# Exploring a minibinder interface on ferredoxin

The surface covered by this 72-residue minibinder combines an N-terminal loop, a helix face and an exposed strand edge, with lysines and arginines scattered around them. It belongs to a ferredoxin from Spirochaetota. Every structure and binding effect described here is computed, and none has been checked by experiment.

Target sequence: MRFTPVAAPNASFTKPAVSPARILYIDLLAIDLSSCARCVPTAGQLESAMKLLKPVAEALGIGFDYRPRVLKSAAQALEAGLLSSPTIRLNGRDIAGELRESVCETCGDLIGSTGSVDCREWVYRGETYCTAPLPLIVEAIMDAMVHLDERPPLAVPRLESLPENLRMFFEAKRNSTEEKGCC

Starting binder: QIEYQIFKDDNGNYYVVVRMRMSEDSFEDVDDFIEYFERYSGEITIDIDGDYYYLYLRFDSEDAAQDFVASQ

In silico complex, binder last:
Amino acid sequence: MRFTPVAAPNASFTKPAVSPARILYIDLLAIDLSSCARCVPTAGQLESAMKLLKPVAEALGIGFDYRPRVLKSAAQALEAGLLSSPTIRLNGRDIAGELRESVCETCGDLIGSTGSVDCREWVYRGETYCTAPLPLIVEAIMDAMVHLDERPPLAVPRLESLPENLRMFFEAKRNSTEEKGCC
Amino acid sequence: QIEYQIFKDDNGNYYVVVRMRMSEDSFEDVDDFIEYFERYSGEITIDIDGDYYYLYLRFDSEDAAQDFVASQ
Repeated sequence: MRFTPVAAPNASFTKPAVSPARILYIDLLAIDLSSCARCVPTAGQLESAMKLLKPVAEALGIGFDYRPRVLKSAAQALEAGLLSSPTIRLNGRDIAGELRESVCETCGDLIGSTGSVDCREWVYRGETYCTAPLPLIVEAIMDAMVHLDERPPLAVPRLESLPENLRMFFEAKRNSTEEKGCC
Repeated sequence: QIEYQIFKDDNGNYYVVVRMRMSEDSFEDVDDFIEYFERYSGEITIDIDGDYYYLYLRFDSEDAAQDFVASQ
């Protein structure tokens, strides 16, 4: 599929675009993407991985459809099926196997709670990280591209209830008369 | 900061392409813009290329695409 520019008043750029036939959907879900010491660097690593792999995806005839989402309420987190922040999904499939979390002191400080806000941990080659390592993300995307036809988009079911740490975070955020936010 | 262009595909569909520069400090802004643009287009595709996000908003006609850009 080829795109042709249409004359428009005050057009500010030109990009010839090719619409790929096959799409990998990449979701980033977080409760905060502005100040969280773990979520922001993980989002940065994900974007770096996509930039690194863009030429490979193009060679395979695969396009990326990237959806960063900040879940601003418990209702949004329930609807998105969020179990831990941040989460990266490829065609609806979480790139991390087992859910792991640890105390996120930066986020706890933002909502006035010491040690009560947990953030996702990542395991790669036997080591644990607070920020998703670039190679973990690159390997996951490469694997998803190789198996794209066997792994079509999967709907993620909404949750009936949130994990305790997320429920407490959104309760604290909702009860605040001042602006507070953290993952 | 946010830039707009209109394209037509080989099937006669029209797209508004929205270009936004990537920023390490502004991931939340991209989410907000996606939610905003989804209200105007029922079909949106988001790509990363170079230092930019590209949002492809499908419209049923050239007039709809032109009206959208003019309203921004």

Initially, binder strands 1 and 2 meet the target's loop around F3 and F13, strand 3 pairs with the target's strand at Y66, and helix 1 lies between target E47 and K72. Mutations always refer to the binder. Each mutant is compared with the template, the best design so far.

## 1. E28P + D47N

E28 in helix 1 sits near the like charge of target D32, while D47 in strand 3 forms a salt bridge with target K54. The mutant is a far poorer predicted binder, with no reliable placement. Proline may disrupt the helix and asparagine cannot supply the charge, but their effects cannot be separated.

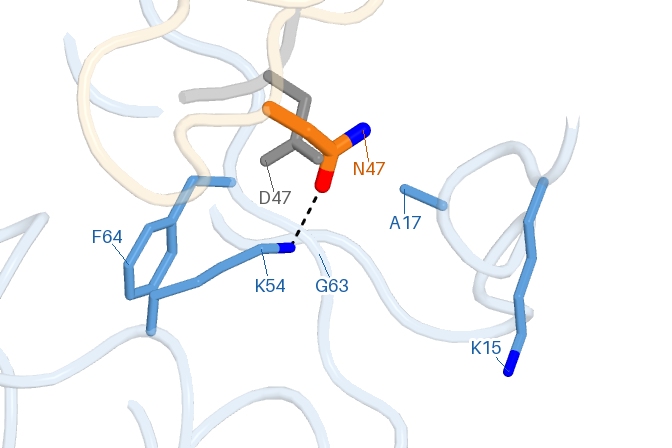
D47N beside target K15, K54 and F64, with the old side chain gray, the new one orange and target residues blue. Only one of the repeated predictions is pictured each time, with dashes for its possible hydrogen bonds; some don't hold up in repeat predictions, and the text doesn't count them.

## 2. E28Y + D31N + Y53L

E28 neighbors target D32, and D31, also in helix 1, pairs with target K72 and hydrogen-bonds to the V70 backbone. Y53 in strand 4 hydrogen-bonds to target E47 and rests against Y66. The result is a poorer predicted binder whose position is uncertain. Losing either the D31 charge or the Y53 hydroxyl could contribute.

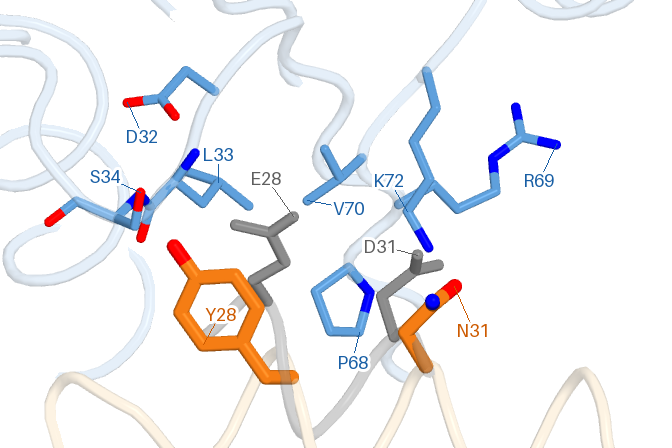
D31N and E28Y laid onto the earlier pose, near target D32, V70 and K72.

## 3. Q5M + V30E + D49N

Loop residue Q5 hydrogen-bonds to the backbone of target F13, V30 in helix 1 touches target P68, and D49 in strand 3 pairs with target K15. This combination is a poorer predicted binder and cannot be placed with confidence. Any of the three could be responsible, as each changes polarity or charge at a contact.

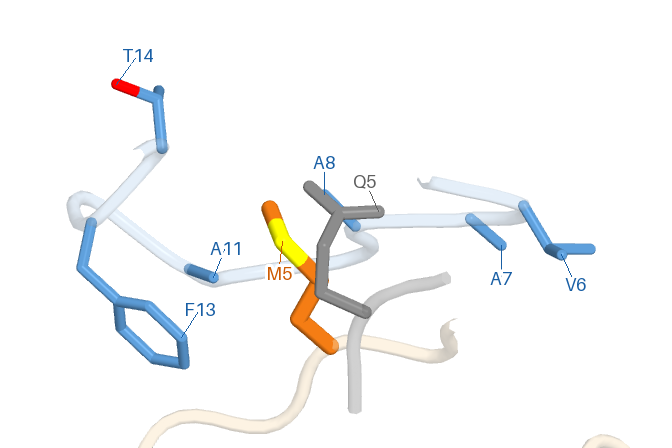
Q5M near target A11, F13 and T14.

## 4. K8Q + I34N

K8 in strand 1 makes a backbone hydrogen bond with target T4, and I34 in helix 1 grazes target P68. The mutant is a comparable predicted binder, so the template stays. Q8 keeps the bond, which needs no particular side chain, while N34 finds no lasting partner.

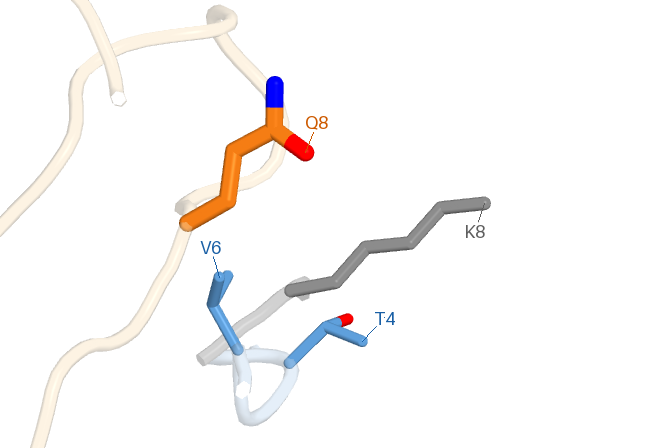
K8Q beside target T4 and V6.

## 5. D47M

This mutation replaces only the strand 3 aspartate that pairs with target K54. It gives a far poorer predicted binder, without a dependable pose. Both replacements tried here remove the negative charge, suggesting that the salt bridge helps anchor the strand.

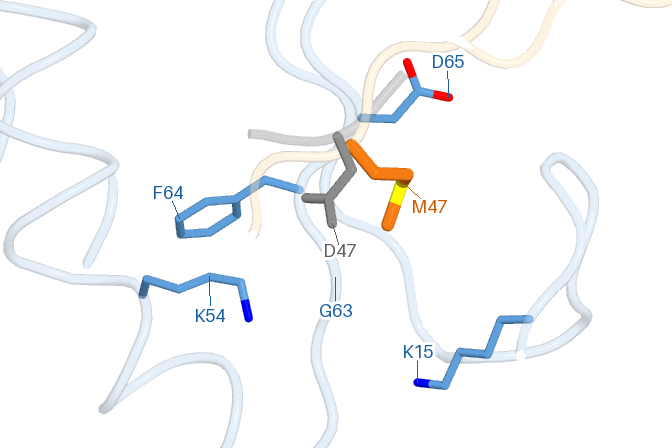
D47M near target K54, F64 and D65.

## 6. E3H + Y56W

E3 in the N-terminal loop leans on target F13, and Y56 in strand 4 on target F3. Together the mutations make a poorer predicted binder with an unresolved position. The larger tryptophan might crowd its site, though neither change is tested alone.

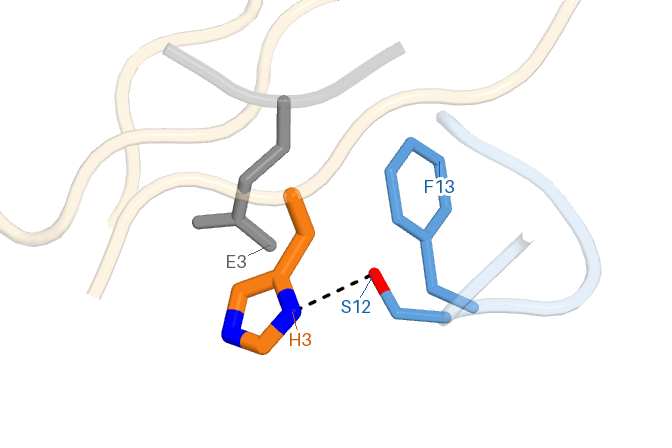
E3H beside target S12 and F13.

## 7. E3R + K8R + F27N

E3 touches target F13, and K8 bonds to the target backbone at T4. F27 in helix 1 lies against target L33, V40, A43 and E47. The mutant is a better predicted binder and becomes the template.

R3 adds a hydrogen bond to target S12, and R8 retains the backbone bond. N27 hydrogen-bonds to target E47 and Y66, so a small amide may suit this partly polar site better than a phenyl ring. The credit still belongs to the set.

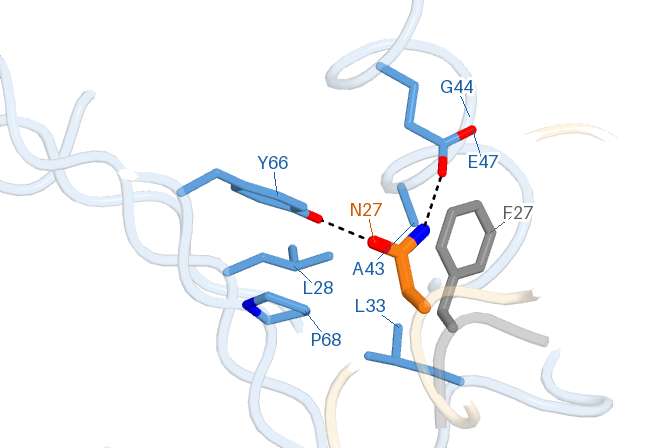
F27N among target L33, A43, E47, Y66 and P68.

## 8. R19E

R19 in strand 2 lies against target F13. Reversing its charge yields a far poorer predicted binder that lacks a credible pose. Arginine can interact favorably with an aromatic face, which the shorter, negative glutamate probably cannot reproduce.

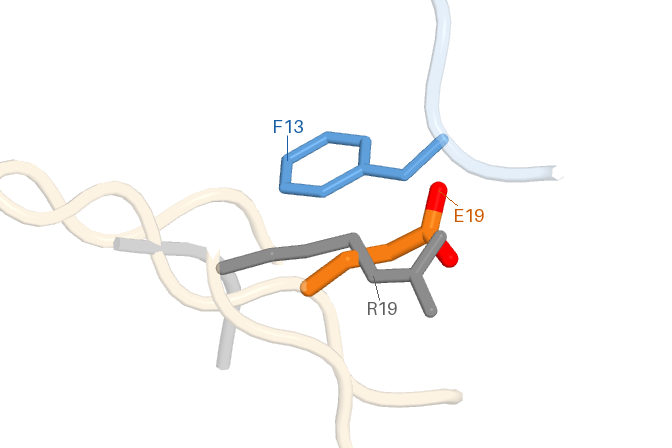
R19E beside target F13.

## 9. R8V + D10N + E62D

R8 and loop residue D10 hydrogen-bond to the backbone of target T4 and R2, respectively, while E62 in helix 2 touches target V6. The mutant is a far poorer predicted binder, and its placement is unreliable. All three sites meet the target's N-terminal loop, but the contacts single out no cause.

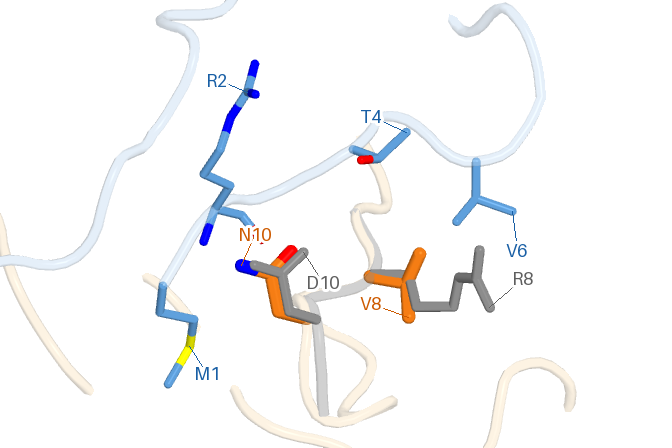
R8V and D10N laid onto the earlier pose, near target M1, R2, T4 and V6.

## 10. F7Y + E35D

F7 in strand 1 covers target F3, T4 and P5, and E35 in helix 1 forms a salt bridge with target K72. The pair makes a better predicted binder, and both mutations are carried forward.

Y7 keeps the same neighbors. D35 now pairs with target R69 as well as K72, and binder D31 also engages R69, although binder D32 loses K72. This rearranged charge network is a plausible explanation, but the tyrosine may contribute too.

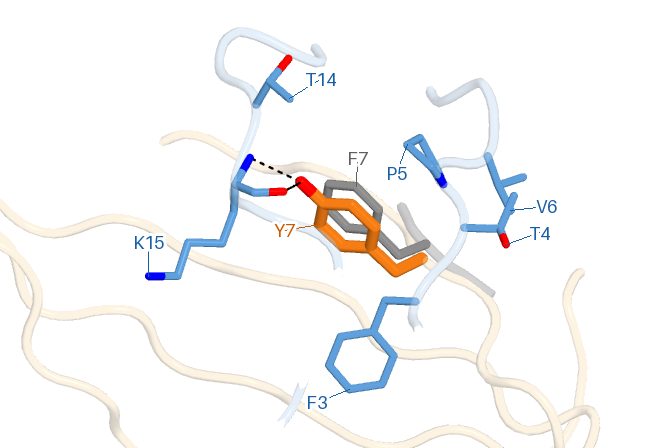
F7Y against target F3, T4 and P5.

## 11. D31H

D31 now forms salt bridges with target R69 and K72 while hydrogen-bonding to the V70 backbone. With histidine here, the design is a poorer predicted binder. The pose shifts, bringing H31 to target L33, P68 and E47, and binder N27 loses its hydrogen bonds. The aspartate apparently holds helix 1 in position.

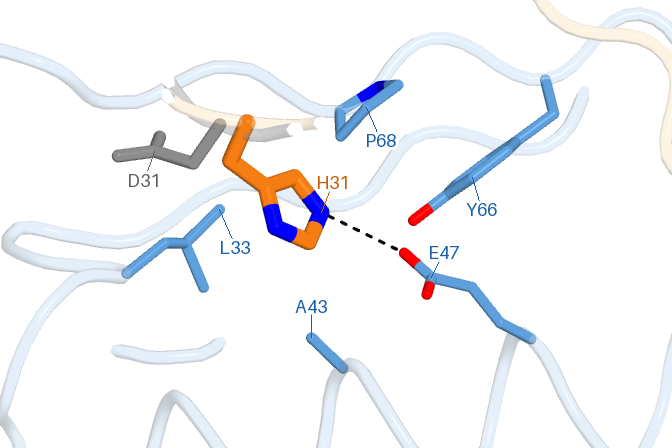
D31H near target L33, E47 and P68, with the old binder laid onto the new pose.

## 12. N27H + I34K + I46L

N27 hydrogen-bonds to target E47 and Y66, I34 rests on target R67 and R69, and I46 in strand 3 pairs with the target's strand. A far poorer predicted binder results.

H27 keeps the bond to E47 but not Y66, and L46 preserves its backbone pairing. K34 makes only glancing contact, and binder D31 and D35 both lose target R69. A lysine beside the target's arginines may be unfavorable, though it is not tested alone.

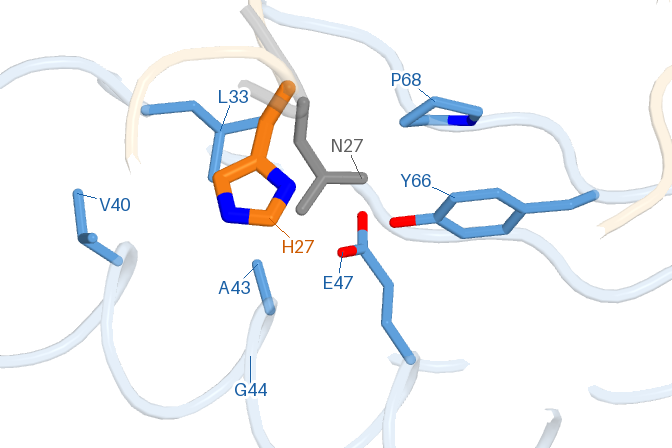
N27H among target L33, A43, E47 and Y66.

## 13. D31M

Methionine replaces the aspartate that engages target R69, V70 and K72. This is a far poorer predicted binder. M31 lies against target L33 and P68, and binder N27 again loses its hydrogen bonds. Hydrophobic contact seems a poor substitute for the carboxylate.

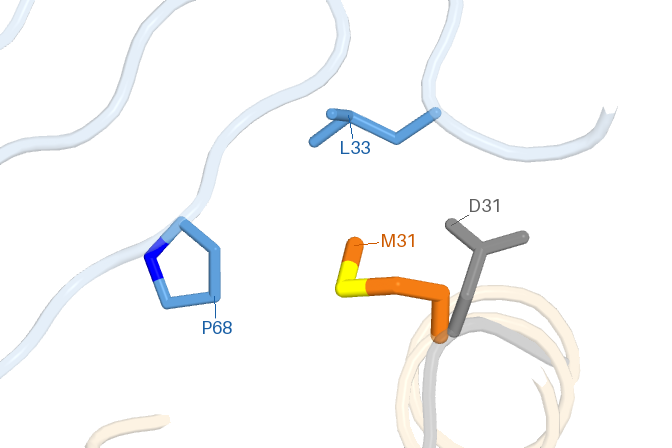
D31M near target L33 and P68, with the old binder laid onto the new pose.

## 14. E28T

In this template, E28 touches target L33 and hydrogen-bonds to S34, but remains close to the negative D32. Threonine gives a better predicted binder, which becomes the template.

T28 hydrogen-bonds to the backbone of target L33. The pose also shifts, putting binder I2 and Y4 against target P5, and binder Y7 against target P9. Relief of repulsion probably helps. Proline and tyrosine also removed the charge, but came with other mutations and offer no small polar side chain.

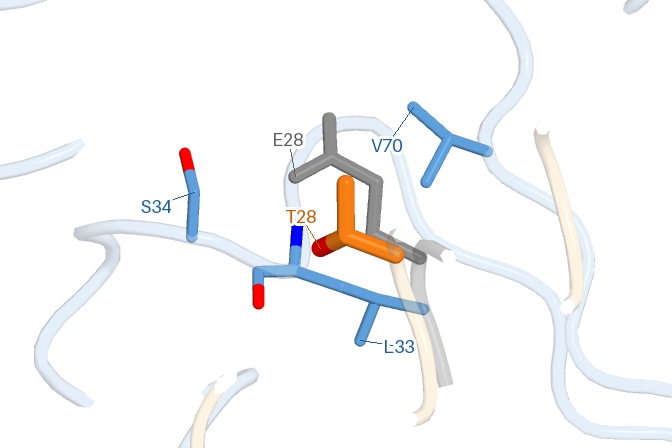
E28T beside target L33, S34 and V70.

## 15. R39E

R39 in helix 1 has no persistent contact with the target. The mutant is a poorer predicted binder. E39 has no steady partner either, while binder V30 and L55 lose target F3. Local contacts do not explain this apparently indirect effect.

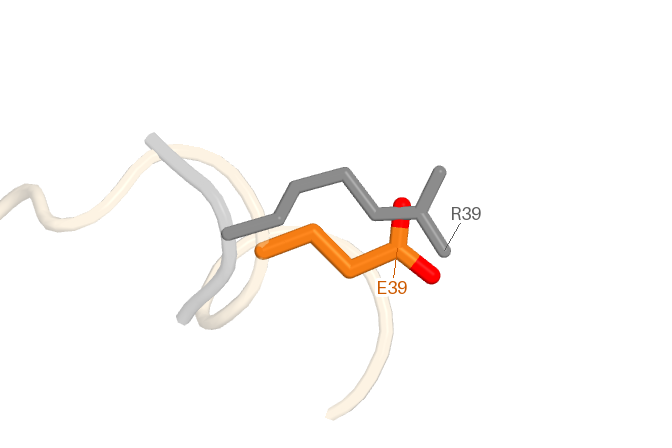
R39E, with no target residue close enough to be drawn.

## 16. D31H + E38F + E43D

D31 pairs with target R69 and K72, whereas E38 in helix 1 and E43 in strand 3 have no regular partners. These changes produce a poorer predicted binder in a different pose. H31 moves to target L33, A43 and E47, F38 covers target P68, R69 and V70, and D43 brushes target R67. The new aromatic contact does not appear to make up for the lost salt bridges.

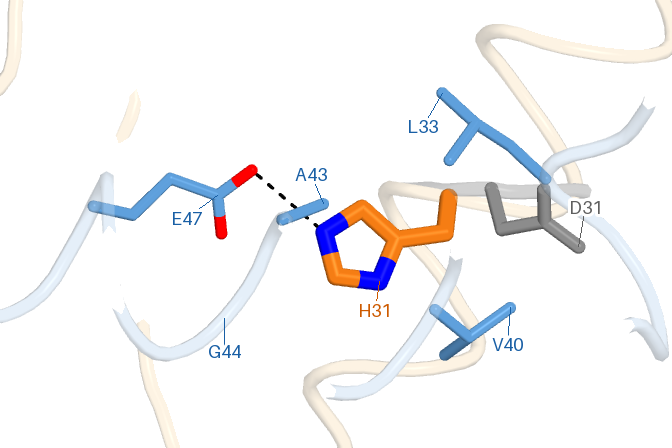
D31H near target L33, A43 and E47, with the old binder laid onto the new pose.

## 17. R3Q + D31H

R3 now only skims target P5, while D31 holds target R69 and K72. The mutant is a poorer predicted binder. In its altered pose, Q3 touches target F13 and H31 hydrogen-bonds to target E47. Histidine is the likelier cause, since it is also unfavorable alone.

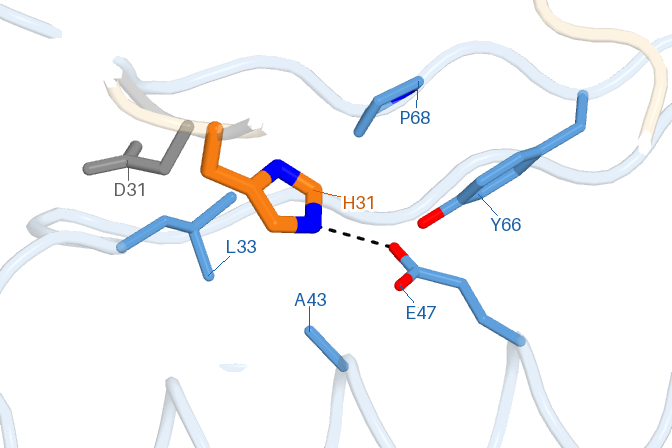
D31H near target L33, E47 and P68, with the old binder laid onto the new pose.

## 18. Y15T

Y15 in strand 2 rests against target F13. Shrinking it to threonine makes a far poorer predicted binder. T15 has just a faint contact with target F3, and the pose shifts, separating binder I2, Y4 and Y7 from the target's prolines. The aromatic ring likely steadies this arrangement of the loop.

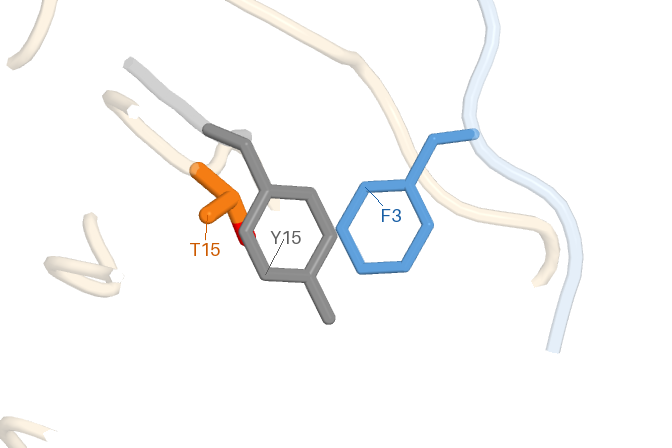
Y15T near target F3, with the old binder laid onto the new pose.

## The resulting design

Mutant 14 is the best overall, carrying E3R + F7Y + K8R + F27N + E28T + E35D. It is a far better predicted binder than the starting design, with a confidently modeled interface.

Final binder: QIRYQIYRDDNGNYYVVVRMRMSEDSNTDVDDFIDYFERYSGEITIDIDGDYYYLYLRFDSEDAAQDFVASQ

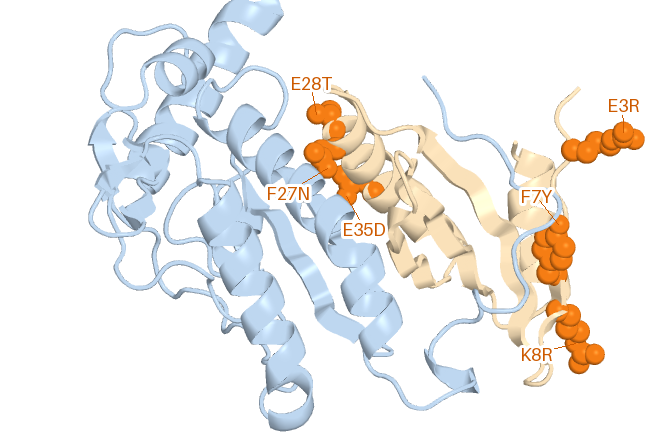
The final complex, with the target pale blue, the binder pale orange and side chains that differ from the start as orange spheres.

## What this target wants from a binder

The predictions favor carboxylates facing the target's basic residues: binder D31 and D35 at R69 and K72, and binder D47 at K54. Near target D32, they favor a small, neutral hydrogen-bonding residue such as T28. Binder N27 and Y53 supply polar partners for target E47, while binder I44 and I46 pair with the target's strand through their backbones.

Along the target's N-terminal loop, the models favor an aromatic residue at binder position 15 against F13, with binder V18, V30, F33 and L55 providing nonpolar contact for target F3.

The changes to avoid are removing the charge at binder positions 31 or 47, shrinking Y15, and replacing R19 or R39 with glutamate. Preferences at positions 27 and 35 are less certain, because those mutations only appear in combination with others.